The site on this bacterial MaoC-type dehydratase confronts a binder with both signs of charge at close quarters. Its strands present lysine and arginines alongside glutamates and small hydrophobic residues, and an adjoining loop adds more acidic groups. A nanobody has to cover this surface without leaving buried charges unpaired. Every structure here is predicted, and the changes in binding come from a computer model's assessment of those interfaces, not from measurement.

Target sequence: MSADSDLPPALQAVQQWAASERLSGVTCLDQARIDAFADATGDHNWIHVDPARAQAQMPGGRTIAHGFLLLSLTVEDDVAALAGFPGIAHVLNYGLNKVRFLAPVPSGSEVRVRSQLVSLDARQPGQWLLIQRKAVERVADGELALVAEQLSLIVITP

Starting nanobody, numbered sequentially along the chain: EVQLVESGGGLVQPGGSLRLSCAASGRTSNIYTTGWYRQAPGKGRELVAGIDIGFDETGYADSVKGRFTISRDNAKNTLYLQMNSLRPEDTAVYYCAFFGSLRLDRPSGGSAYWGQGTLVTVSS

At the start, the binder's CDR1 meets the acidic loop, where Arg27 and Ser29 hydrogen-bond to the backbone of target Asp141. Binder Tyr32 lies against target Arg114 and Leu144 and hydrogen-bonds to Glu137 and the Gly142 backbone. In CDR2, Asp52 and Glu57 form salt bridges with target Arg133 and Lys98, respectively, and Phe55 rests on the strands. CDR3 reaches target Gln116 and its neighbors through Leu102 and Arg103. Each design is made from the best so far, the incumbent, and compared with it. Replacements always refer to the binder.

The first design, Tyr32Val/Phe55Leu, is predicted to bind much more weakly than the start. Besides Tyr32's contacts, it puts at risk the packing of Phe55 against target Lys98, Arg100, Arg133, Val147 and Ala148. Valine cannot supply a hydroxyl, and leucine offers less flat surface than a ring. The model finds no reliable pose, and the loss cannot be divided between the two replacements.

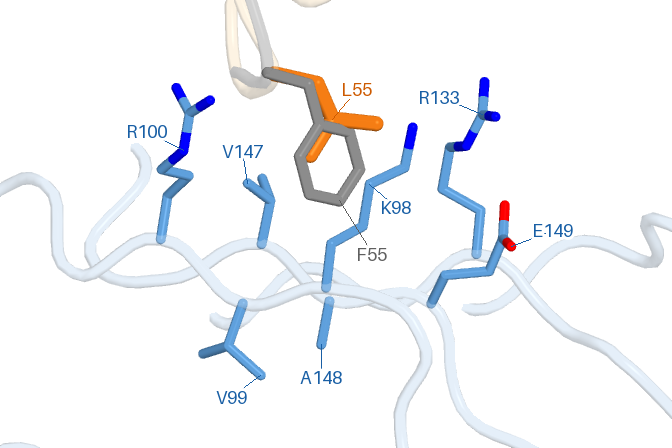
Phe55Leu, overlaid on the earlier design's pose, with the old side chain in gray, the new one in orange and target residues, including Lys98, Arg100 and Arg133, in blue. In every panel, a dashed line is a polar contact in that particular model; the text goes by what most predictions agree on, which may be fewer bonds.

Phe55Trp alone also scores far below the incumbent. Tryptophan keeps the aromatic character that suits the long arms of lysine and arginine, but its ring system is larger and differently shaped. That may be a poor fit here, although the placement of this variant is too uncertain to show it.

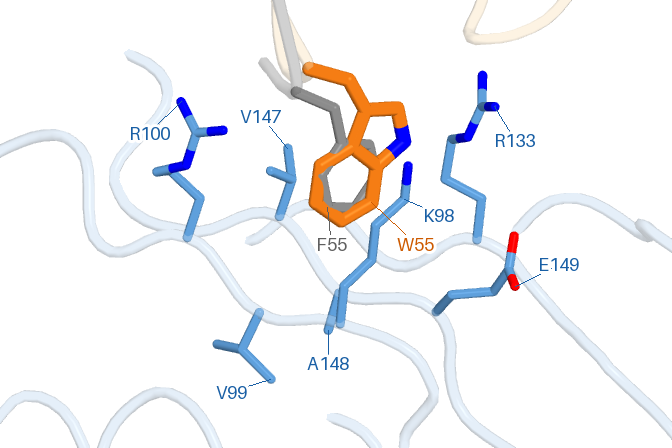
Phe55Trp beside target Lys98, Arg100, Arg133 and Val147.

With Gly54Ala, in CDR2, predicted binding is reduced. The glycine only grazes target Arg100, Leu102, Leu144 and Val147, and the alanine variant has no dependable pose. Glycine may matter for the backbone angles it allows next to Phe55, or for the room it leaves.

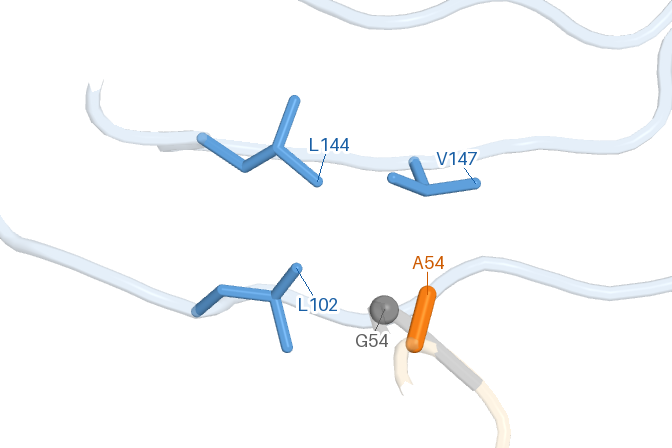
Gly54Ala near target Leu102, Leu144 and Val147.

Arg106Asn, in CDR3, is predicted to bind more tightly and becomes the incumbent. The arginine merely brushes target Gln116, and the asparagine makes no lasting contact, so contacts do not explain the gain. Shedding a positive charge near an arginine-rich surface is one possible reason.

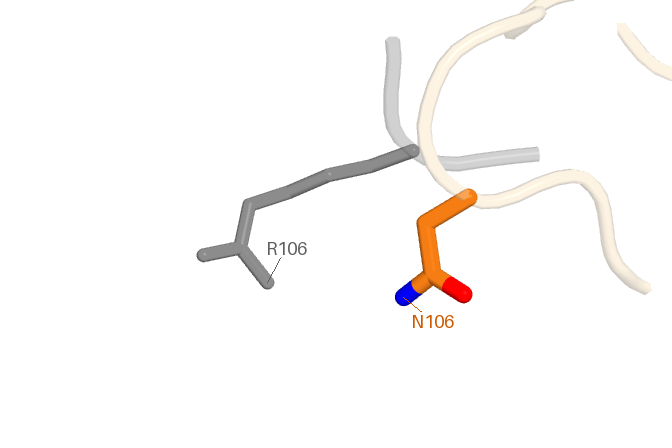
Arg106Asn, with no target residue close enough to be drawn.

On this new background, Gly54Ala is predicted to destabilize the complex severely. Once again the glycine's light contact gives way to a variant that cannot be placed with confidence. A second loss on a different background strengthens the inference that even a methyl group is unwelcome here.

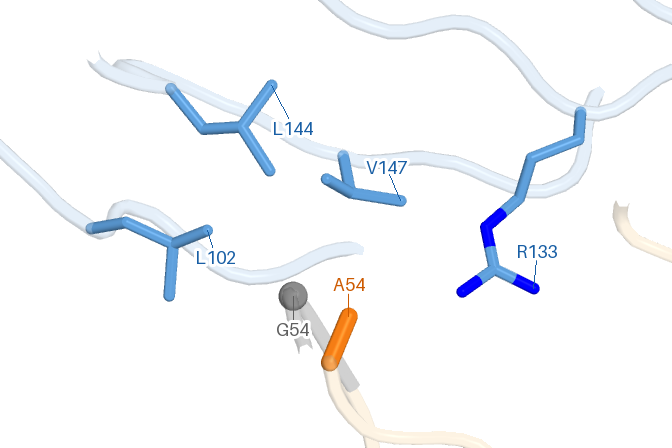
Gly54Ala with target Leu102, Arg133, Leu144 and Val147.

Phe55Ser/Ser101Asn scores far below the incumbent. Serine is too small and polar to replace the ring lying across the target's strands, while the CDR3 replacement alters a side chain that hydrogen-bonds to target Glu21. No credible pose emerges. Loss of the ring is a plausible cause, but this design does not isolate it.

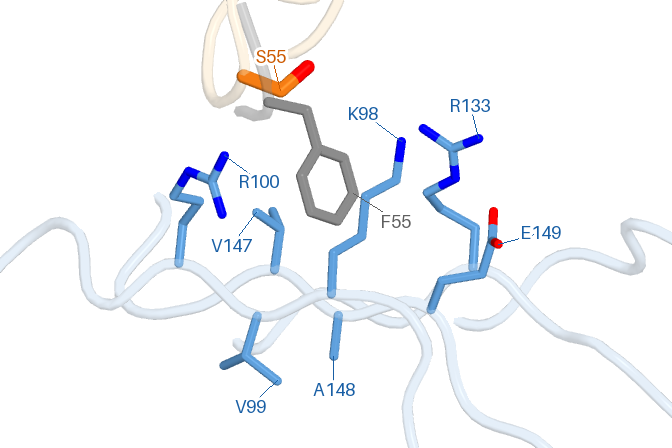
Phe55Ser, overlaid on the earlier design's pose, among target Lys98, Arg100, Arg133 and Val147.

Predicted binding improves with Phe99Ser/Gly100Arg, and both CDR3 replacements are carried forward. Binder position 99 has no persistent target contact before or after. Gly100 only skims target Glu21 and Arg114, whereas the new arginine forms a salt bridge with target Glu137, despite approaching the like charge of Arg114. The neighboring contacts shift too: binder Ser101 and the backbone of binder Leu102 trade hydrogen bonds with Glu21 for bonds with Gln116, and the leucine's packing moves from Gln116 to Lys134. The salt bridge is an attractive explanation, though Phe99Ser could contribute by reshaping the loop.

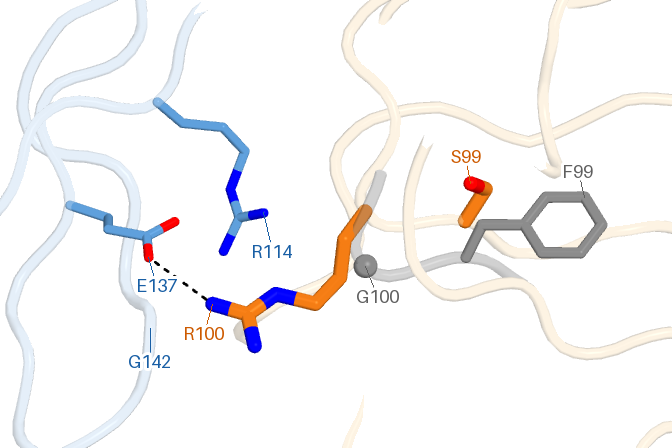
Gly100Arg and Phe99Ser, with target Arg114, Glu137 and Gly142.

Phe55Trp/Arg103Leu leaves predicted binding essentially unchanged, so the incumbent stays. The tryptophan keeps the phenylalanine's packing partners, adds target Val99 and makes a backbone hydrogen bond to target Arg100. Binder Arg103 lies against target Gln116 and Val118 and bonds to the Leu117 backbone. Leucine gives up that bond and rests on Gln116 and Arg133 instead, while CDR1 loses some packing. The even result may conceal opposing effects.

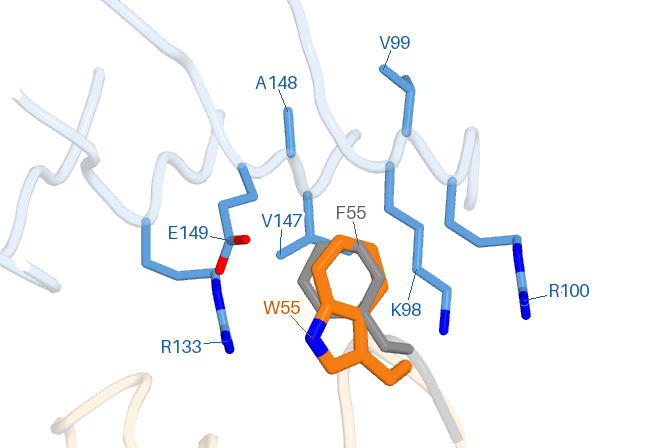
Phe55Trp among target Lys98, Val99, Arg100, Arg133 and Val147.

Leu102Ser/Gly109Asn, both in CDR3, is predicted to bind far more weakly. The binder's leucine covers target Arg114, Arg133, Lys134 and Ala135, with backbone hydrogen bonds to Gln116 and Arg133. Serine retains only the Gln116 bond and packing against Arg133, and binder Ser101 loses its own bond to Gln116. Position 109 stays peripheral, exchanging faint contact with target Glu21 and Gln116 for faint contact with Ala19. The lost hydrophobic coverage is the likelier cause, but removing a glycine may also strain the loop.

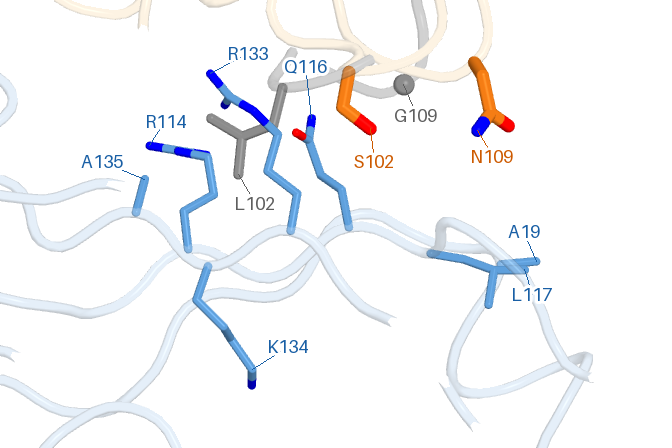
Leu102Ser and Gly109Asn, with target residues including Ala19, Arg114, Gln116, Arg133 and Ala135.

Phe55Trp, now alone on the same incumbent, sharply reduces predicted binding. The larger ring again reaches target Val99, and the backbone bonds to target Arg100, but packing against Arg133 disappears, as does binder Arg103's contact with Val118. Tryptophan has thus lost twice by itself and broken even with Arg103Leu. That suggests the leucine compensates, perhaps through its own contact with Arg133.

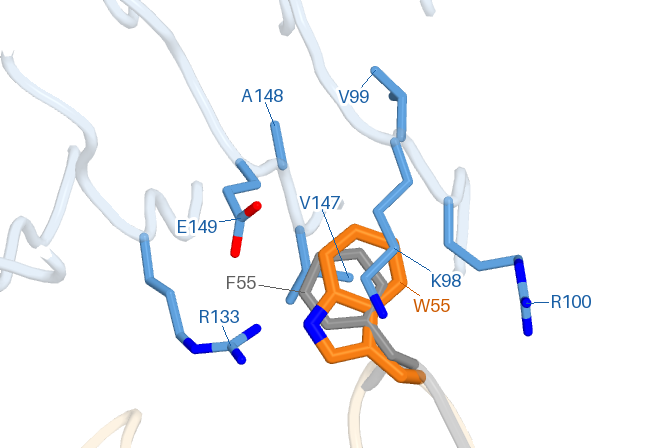
Phe55Trp with target Lys98, Val99, Arg100, Arg133 and Ala148.

Tyr32Thr/Arg103Ser scores below the incumbent. Threonine still touches target Leu144 but loses the tyrosine's packing on Arg114 and Glu137 and its hydrogen bonds to Glu137 and Gly142. Serine at 103 scarcely reaches target Gln116 and abandons Leu117 and Val118. Binder Arg100 gains a backbone bond to target Arg114, and binder Leu102 picks up Ser115 and Gln116, apparently without making up the difference. Both shortened side chains lose reach, and either could be responsible.

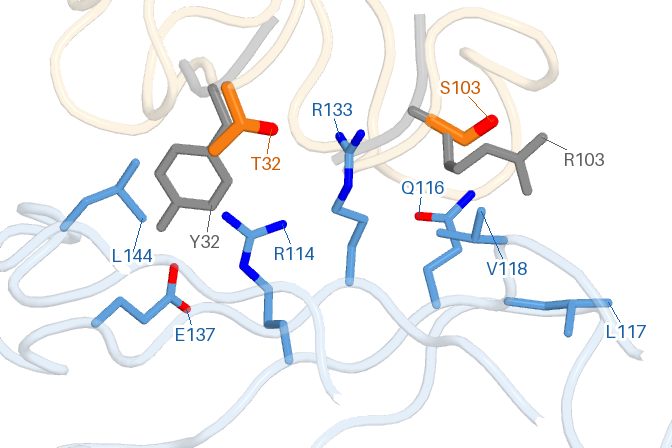
Tyr32Thr and Arg103Ser, with target residues including Arg114, Gln116, Val118, Glu137 and Leu144.

Asn30His/Leu104Ile is predicted to stabilize the complex and takes over as the incumbent. In CDR1, the asparagine's packing against target Gly142 becomes a glancing histidine contact with Asp141 and Gly142. In CDR3, neither leucine nor isoleucine at 104 holds a steady contact, and binder Leu102 stops packing on target Arg114. These contacts do not account for the improvement, which may come from loop conformation.

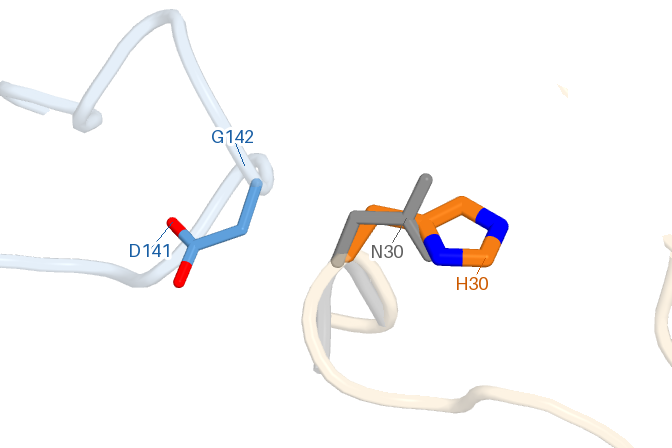
Asn30His beside target Asp141 and Gly142.

Predicted binding falls steeply with Ser29Phe/Gly54Leu. Phenylalanine removes the hydroxyl from a position that hydrogen-bonds to the target's Asp141 backbone, and leucine brings bulk where even alanine is unfavorable. The model cannot settle on a pose. The result agrees with a need for glycine at 54, without separating that from the effect at 29.

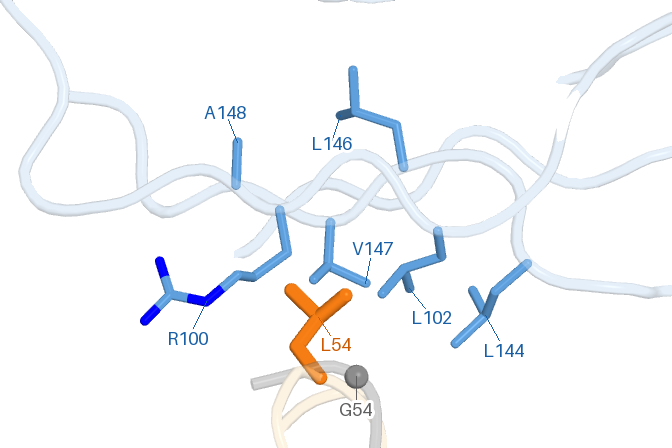
Gly54Leu, overlaid on the earlier design's pose, near target Arg100, Leu102, Leu144 and Val147.

Arg100Lys is predicted to bind more weakly, although it conserves the charge. The lysine still lies against target Arg114, close to its positive charge, but the salt bridge to Glu137 is gone. Binder Ser29 also loses its bond to Asp141, while His30 and Leu102 gain some packing. Arginine's longer reach and broad guanidinium group probably let it engage Glu137, whereas lysine keeps the repulsion without that compensation.

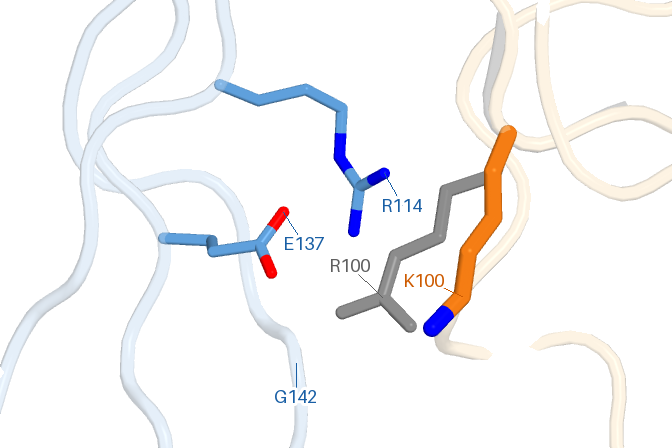
Arg100Lys with target Arg114, Glu137 and Gly142.

Gly54Ala on the current incumbent scores far below it, this time with a pose to inspect. The alanine packs against target Val147 and makes a backbone hydrogen bond to target Arg100. Elsewhere, despite added packing by binder His30 and Leu102, Phe55 loses target Ala148, binder Leu102 loses its backbone bond to Arg133, and Ser29 lets go of Asp141. The methyl group seems to gain local contact at the cost of how the whole nanobody sits.

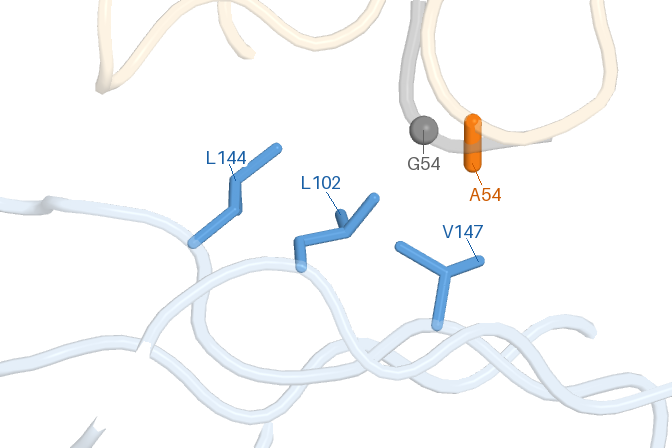
Gly54Ala against target Leu102, Leu144 and Val147.

Ser29Val is predicted to destabilize the complex greatly. Valine has no hydroxyl to bond with the target's Asp141 backbone and only brushes Asp141 and Gly142. Binder His30 gains packing on Gly142, but binder Arg100 loses its salt bridge to Glu137. The serine may therefore help to position contacts beyond its own loop.

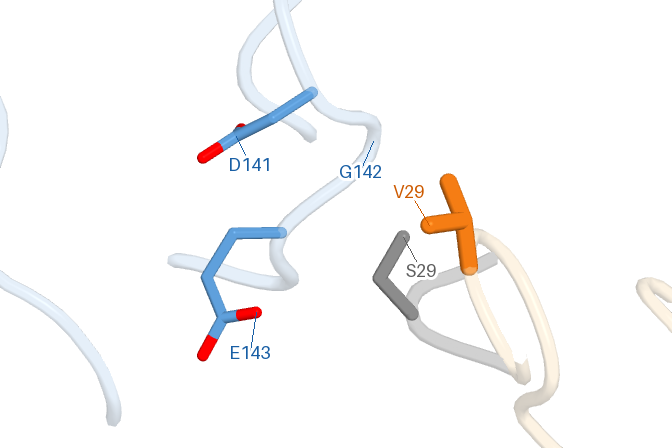
Ser29Val near target Asp141, Gly142 and Glu143.

The best design overall is the incumbent established by Asn30His/Leu104Ile, which carries Asn30His/Phe99Ser/Gly100Arg/Leu104Ile/Arg106Asn relative to the start. It is predicted to bind much more tightly than the starting nanobody, with moderate confidence in the modelled interface.

Final sequence: EVQLVESGGGLVQPGGSLRLSCAASGRTSHIYTTGWYRQAPGKGRELVAGIDIGFDETGYADSVKGRFTISRDNAKNTLYLQMNSLRPEDTAVYYCAFSRSLRIDNPSGGSAYWGQGTLVTVSS

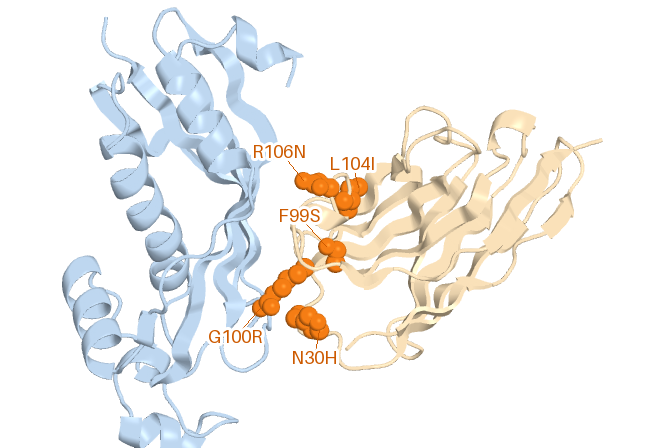
The whole final complex, with the target in pale blue, the binder in pale orange and the side chains that differ from the start as orange spheres.

For this target, the predictions favor a small hydrogen-bonding serine at binder position 29 for the Asp141 backbone, glycine at 54, and phenylalanine at 55 across the target's basic side chains and Val147. At binder position 100 they favor arginine over lysine, apparently because it pairs with Glu137 while lying beside Arg114. Tyrosine at 32, which combines packing with hydrogen bonding, and a hydrophobic leucine at 102 over the target's Arg133–Ala135 stretch also look worth keeping, though the evidence for both comes from paired replacements.

Binder Asp52 and Glu57 complement target Arg133 and Lys98 in the model, but neither is varied. Binder Ser101 bonds to Gln116, and Arg103 extends the interface to Leu117 and Val118, although leucine may be workable at 103. His30, Ser99, Ile104 and Asn106 belong to favorable designs while making little or no target contact. The predictions argue against any added bulk at 54, a hydrophobic side chain at 29, tryptophan alone at 55, and shrinking the side chains at 32, 55 or 102.